Recognition of a helix-turn-helix protein by a three-helix minibinder

A phenylalanine lay at the heart of the site, its ring set among leucines on a helical face of the helix-turn-helix type 11 domain-containing protein from Methanosarcinales. A 79-residue minibinder was varied against this face. Nothing was measured at the bench: all structures and effects on binding were computed.

Target sequence: MEFFGTKNPVLKALDFLIDNEAYDHSKSDIARGAGISRTTLYNVWNVIEGNGVVVATRDVGRARMYKLNKKNPIVKKFMELDDVISDHCAPRAENEMPITVVR

Starting binder: MSILRKLKEAIKKFRKEIKKENGDGDTKEILRKLIKALEEFIEQLRKIAEEQENGEKTEIARLLIEEAEEFLEKARKAL

That phenylalanine, target F78, met all three binder helices. Helix 1 ran from target D15 past D82 toward P91, helix 2 followed target P73 through C89, and helix 3 covered target V10, L11 and N51. Each step began from the parent sequence, meaning the best design up to that point.

Step 1. L34F enlarged a helix 2 leucine resting on target C89, and K74L replaced a helix 3 lysine lying against target F3. The pair made no real difference to predicted binding and was not kept. F34 reached target I85 as well as C89, but binder I3 and K6 lost I85, and L74 found no steady partner. Gains and losses may have cancelled.

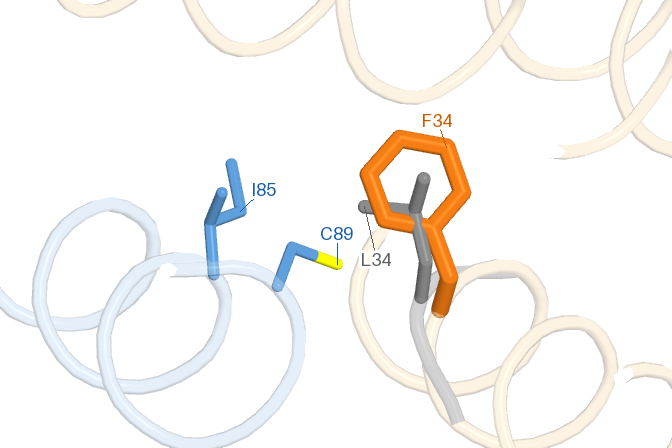
L34F beside target I85 and C89, with the old side chain in gray, the new one in orange and target residues in blue. In every panel, a dashed line is a polar contact in that particular model; a bond that most other predictions lack is treated as absent in the text.

Step 2. K6L removed a helix 1 lysine that formed a salt bridge with target D82, hydrogen-bonded to S86 and touched I85. E67A shortened a helix 3 glutamate lying on target L11. Checked in silico, the pair looked like a wash, and the parent sequence stood. L6 lay against target I85, C89 and A90, and A67 against G5, so nonpolar contact perhaps made up for the lost polar bonds.

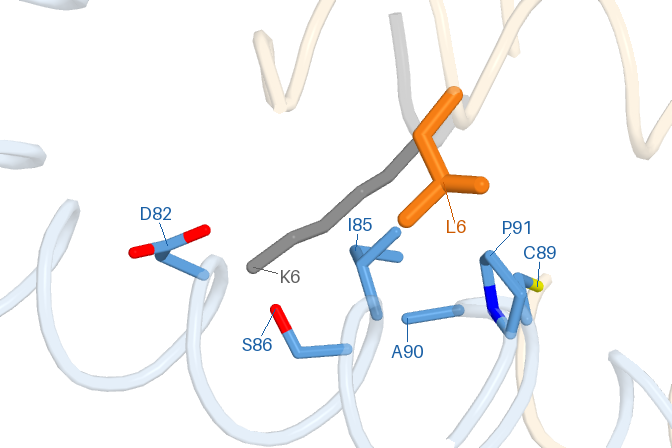
K6L with target D82, I85, S86, C89 and A90.

Step 3. F41M replaced the helix 2 ring spanning target K77, F78 and L81. I60N replaced a helix 3 isoleucine nestled against target V10, N51 and V53. There was reason to expect far weaker binding, and both were discarded. The binder shifted, M41 lost target K77, and N60 held only a backbone hydrogen bond to target N8. Either the missing ring or a polar amide in a largely nonpolar recess could have been responsible.

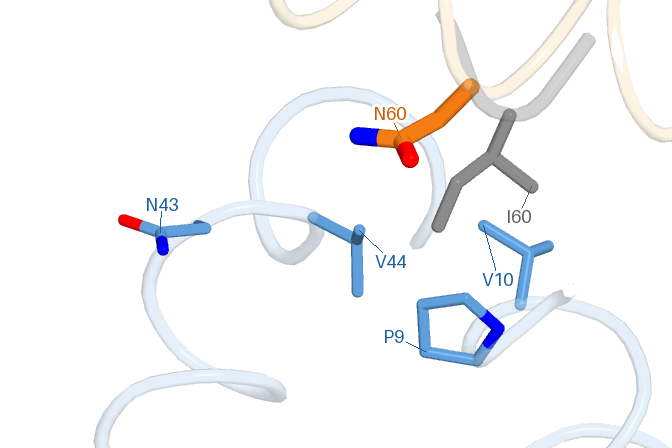
I60N near target P9, V10, N43 and V44, with the old binder laid onto the new pose.

Step 4. I30R put a charge where helix 2 touched target C89, and I60V trimmed the isoleucine against target V10, N51 and V53. Together they were predicted to make the design bind better, and both entered the parent sequence. V60 gave up target V10 but kept N51, V53 and the backbone hydrogen bond to N51, while R30 only grazed target H88 and C89. These contacts did not explain the gain.

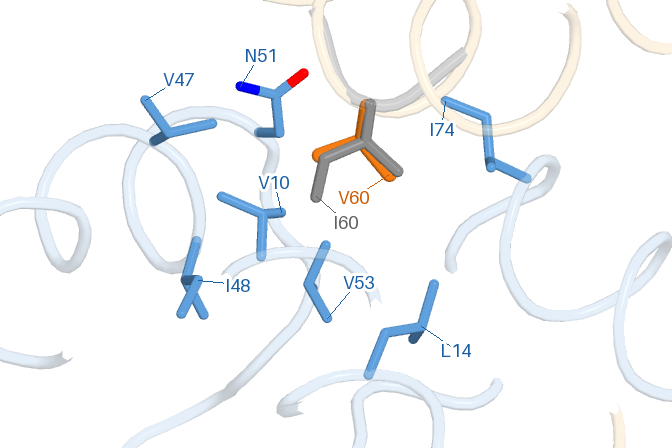
I60V among target V10, L14, V47, N51 and V53.

Step 5. F41L exchanged the ring on target K77, F78 and L81 for a smaller side chain. K57H altered a loop lysine that skimmed target G50, N51 and I74. In silico this looked like a downgrade, and it was dropped. L41 retained target K77 and L81 but fell short of F78, and H57 remained peripheral. The lost contact between aromatic rings was the likelier cause.

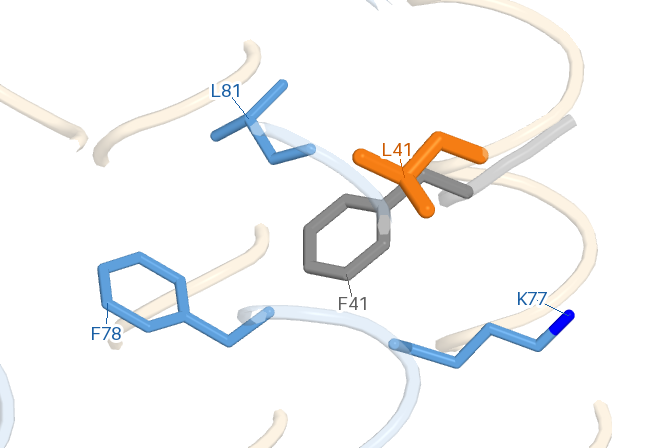
F41L against target K77, F78 and L81.

Step 6. R30A and Q44S shortened helix 2 residues, the first brushing target H88 and C89, the second resting on target K77. Binding was expected to be neither stronger nor weaker, so the parent sequence stayed. A30 and S44 kept much the same contacts, suggesting that neither long side chain was essential in this setting.

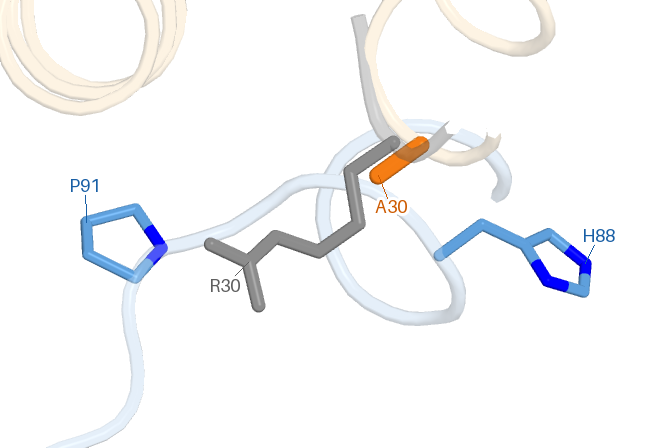
R30A near target H88 and P91.

Step 7. I3T and L4F changed the start of helix 1, where I3 had touched target I18, F78 and D82, and L4 had touched target D15 and F78. The substitutions made the design bind better in the prediction and were carried forward. T3 hydrogen-bonded to target D82, while binder F4 spread across target G5, T6, L11, D15 and F78. The hydroxyl's pairing with a carboxylate and the ring's broader coverage may both have helped.

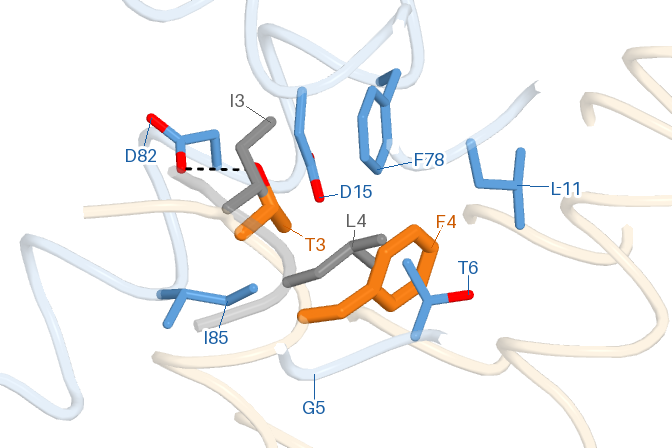
I3T and L4F with target G5, T6, L11, D15, F78 and D82.

Step 8. K13V replaced a helix 1 lysine at the edge of target P91, and L64V shortened a helix 3 leucine seated on target L11, L14 and F78. By computation the variant looked like a poorer binder, and it was set aside. V13 stayed marginal, whereas V64 no longer reached target L14. Valine probably left this hydrophobic patch underfilled.

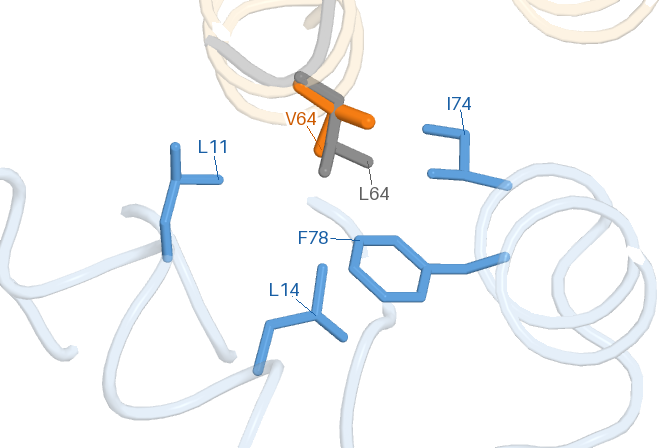
L64V facing target L11, L14, I74 and F78.

Step 9. A10G removed a helix 1 methyl group lying on target C89, and E56D shortened a loop residue with a backbone hydrogen bond to target N51. There was no reason to expect a change in binding, and neither was adopted. G10 scarcely met target C89, a contact that seemed dispensable. D56 preserved the backbone bond.

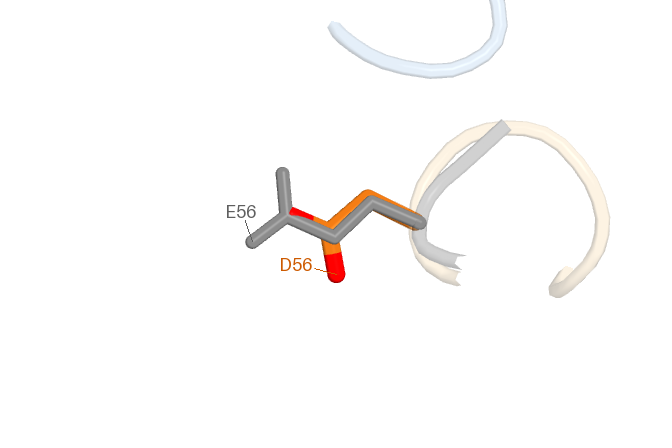
E56D, with no target residue close enough to be drawn.

Step 10. E56L and K57F placed hydrophobic side chains in the same loop, where E56 had bonded to target N51 and K57 had skimmed target G50, N51 and I74. The computed result looked like a draw, leaving the parent sequence unchanged. F57 settled on target N72, P73 and I74, but L56 lost the backbone hydrogen bond, which possibly offset the new packing.

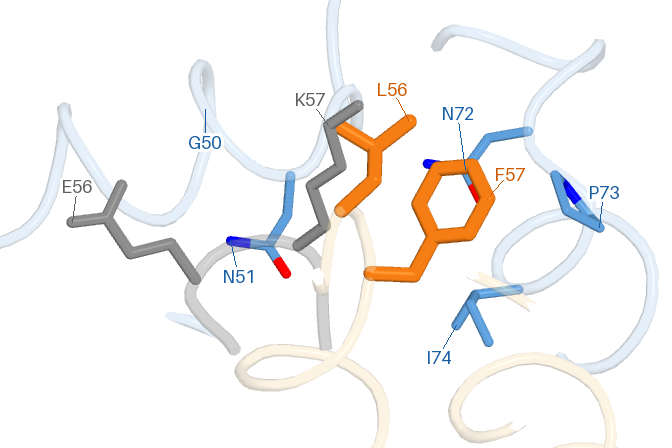
K57F and E56L beside target G50, N51, N72, P73 and I74.

Step 11. F4R replaced the binder ring covering target G5, T6, L11, D15 and F78, and K13D reversed the charge near target P91. Weaker binding was to be expected, and the pair was rejected. R4 made only glancing contact, with no salt bridge to target D15, while D13 rested on target P91. Uncovering target L11 and F78 was a plausible cause, although the aspartate could have contributed.

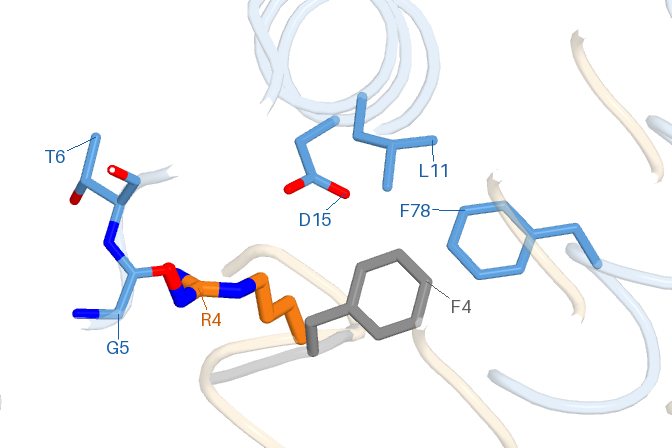
F4R with target G5, T6, L11, D15 and F78.

Step 12. A10M and K13F added bulk to helix 1, where A10 met target C89 and K13 hardly reached target P91. The modelled design bound no differently and was not retained. M10 touched target I85 as well as C89, but F13 remained on the fringe of target P91. Extra hydrophobic bulk apparently offered little here.

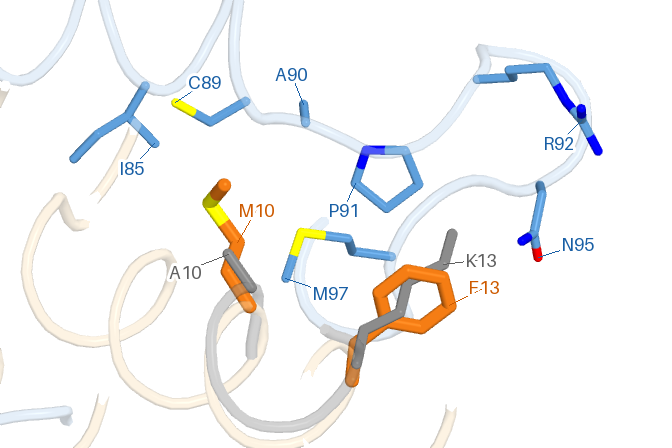
A10M and K13F near target I85, C89, A90, P91 and R92.

Step 13. F41Q put an amide in place of the ring on target K77, F78 and L81. E67A removed a glutamate that hydrogen-bonded to target T6 and lay on L11. Examined in silico, this looked like a setback, and the parent sequence stood. The binder moved, Q41 touched target L81 and V84 but lost K77 and F78, and A67 made only faint contact. Because E67A had been tolerated in step 2, albeit in different company, suspicion fell mainly on losing the ring.

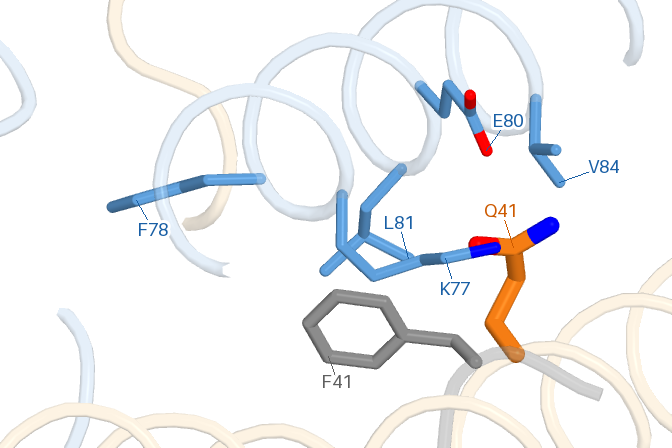
F41Q among target K77, F78, E80, L81 and V84.

Step 14. L45I moved the branch point of a helix 2 leucine lying on target I74 and K77, and E56D again shortened the loop residue bonded to target N51. Expected binding was about the same, and neither substitution was kept. I45 held both of the leucine's partners, so either isomer seemed to fit. This time D56 had no steady contact, at no evident cost.

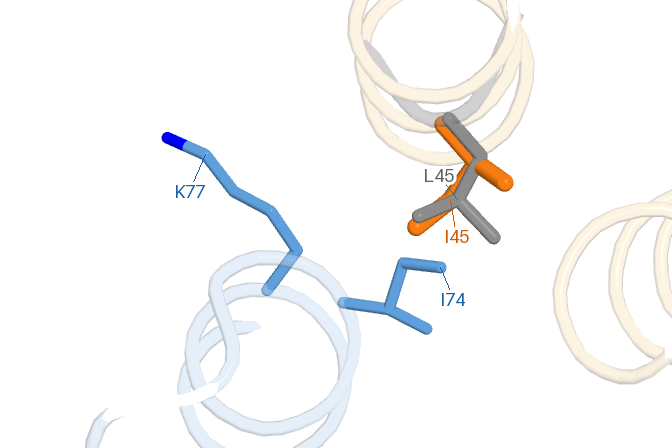
L45I against target I74 and K77.

Step 15. L45P replaced that leucine on target I74 and K77, and I48K replaced its helix 2 neighbor on target P73 and I74. The substitutions were predicted to make the design bind far worse and were discarded. P45 touched only target I74, K48 had no lasting contact, and binder Q44 lost target K77. Proline, lacking a backbone amide hydrogen, may have disturbed the helix, and lysine probably suited the nonpolar patch poorly.

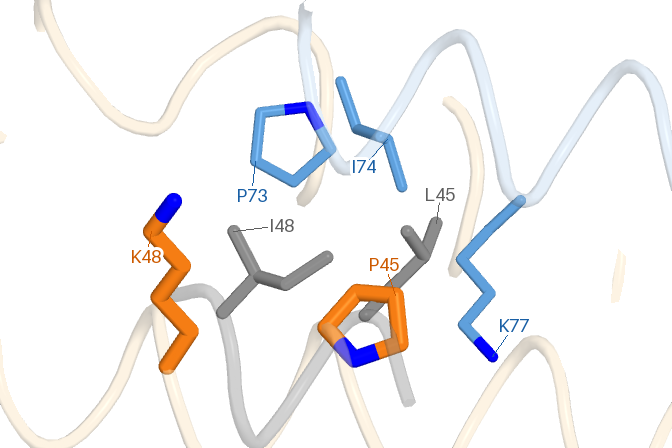
L45P and I48K beside target P73, I74 and K77.

Step 16. S2G removed a side chain next to target D15, just ahead of helix 1, and K33E reversed a helix 2 charge resting on target H88. In silico the exchange looked even, and it was not taken up. Both contacts faded to a light touch, which suggested that these rim positions contributed little.

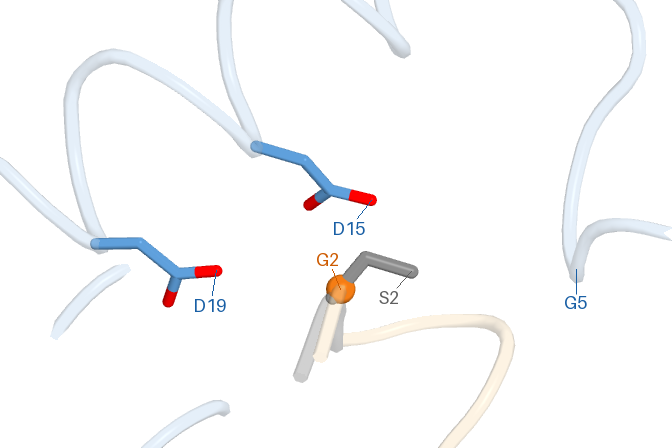
S2G near target G5, D15 and D19.

Step 17. K6E reversed the charge of the lysine engaging target D82, I85 and S86, and F71N replaced a helix 3 ring that just brushed target G5. There were grounds to expect weaker binding, so the parent sequence remained. Neither new residue held a steady contact. Since leucine had been tolerated at binder position 6, repulsion from target D82 with no compensating packing seemed a better explanation than the lost salt bridge alone. F71N could also have played a part.

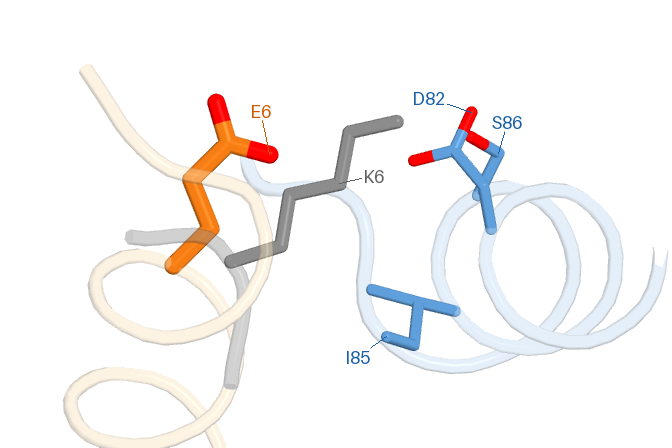
K6E facing target D82, I85 and S86.

Step 18. K13R and E17R placed arginines on helix 1, where K13 had grazed target P91 and E17 had no steady partner. They made the design bind better in the calculation, and both joined the parent sequence. R13 hydrogen-bonded to the backbone of target C89 and lay on P91, and binder D26 gained a salt bridge with target R92. Arginine plausibly supplied a hydrogen bond that valine, aspartate and phenylalanine had not. R17 stayed clear of the target, though an indirect effect remained possible.

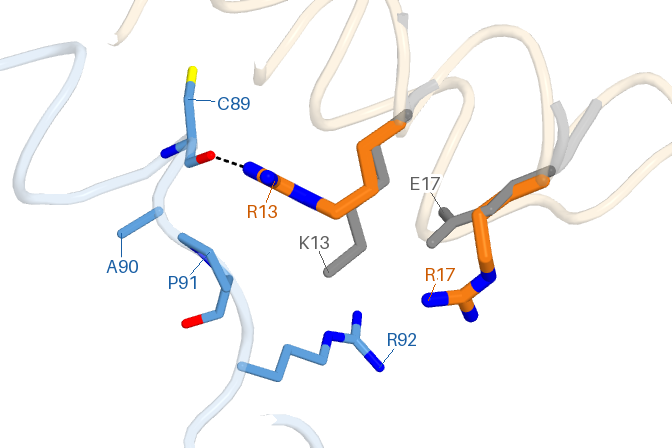
K13R and E17R with target C89, A90, P91 and R92.

Step 19. F14Y added a hydroxyl to a helix 1 ring on target C89, and E29R reversed a helix 2 charge with no steady target contact. Checked by computation, the pair looked like a wash and was not kept. Y14 packed against target H88 and hydrogen-bonded to it, while R29 remained free. The salt bridge from binder D26 and the contact of R13 with target P91 disappeared, perhaps balancing the gain.

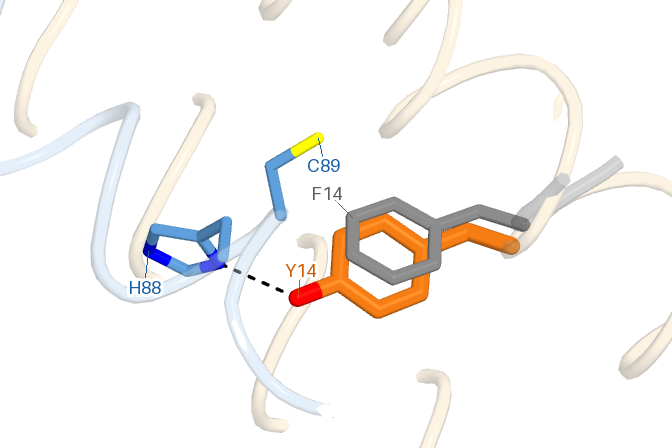
F14Y beside target H88 and C89.

The best design was that of step 18, carrying I3T, L4F, K13R, E17R, I30R and I60V. It was predicted to bind far better than the starting binder, and its interface was modelled with confidence.

Final binder: MSTFRKLKEAIKRFRKRIKKENGDGDTKERLRKLIKALEEFIEQLRKIAEEQENGEKTEVARLLIEEAEEFLEKARKAL

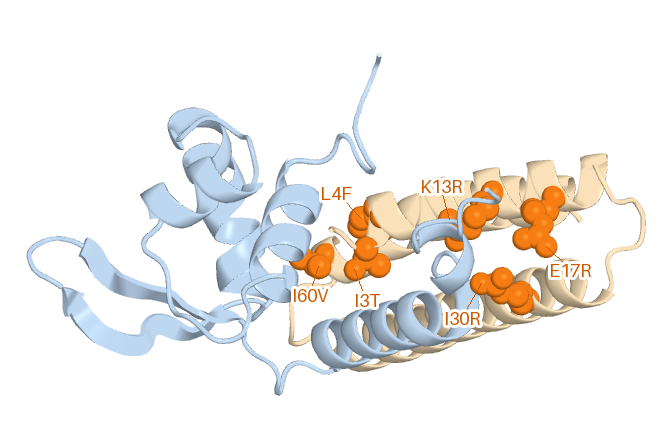
The whole final complex, with the target in pale blue, the binder in pale orange and side chains that differ from the start as orange spheres.

The predictions favored a binder that covered the hydrophobic surface around target F78, although paired substitutions left each position's role an inference. Phenylalanine suited binder position 4, over target L11 and F78, and position 41, across target K77, F78 and L81. Leucine at binder position 64 had the length to reach target L14. Branched nonpolar residues suited binder positions 45 and 48, along target P73 to K77, and position 60, beside target V53.

Around this core, the predictions favored matched polar groups: binder T3 and K6 at target D82, and binder R13 at the backbone of target C89, accompanied by binder D26 at target R92. They disfavored variants that shrank core side chains or made them polar, put proline in helix 2, or set an acid opposite target D82. Valine at binder position 60 was the exception among the smaller core residues. Added hydrophobic bulk at the rim or in the loop before helix 3 brought no predicted benefit.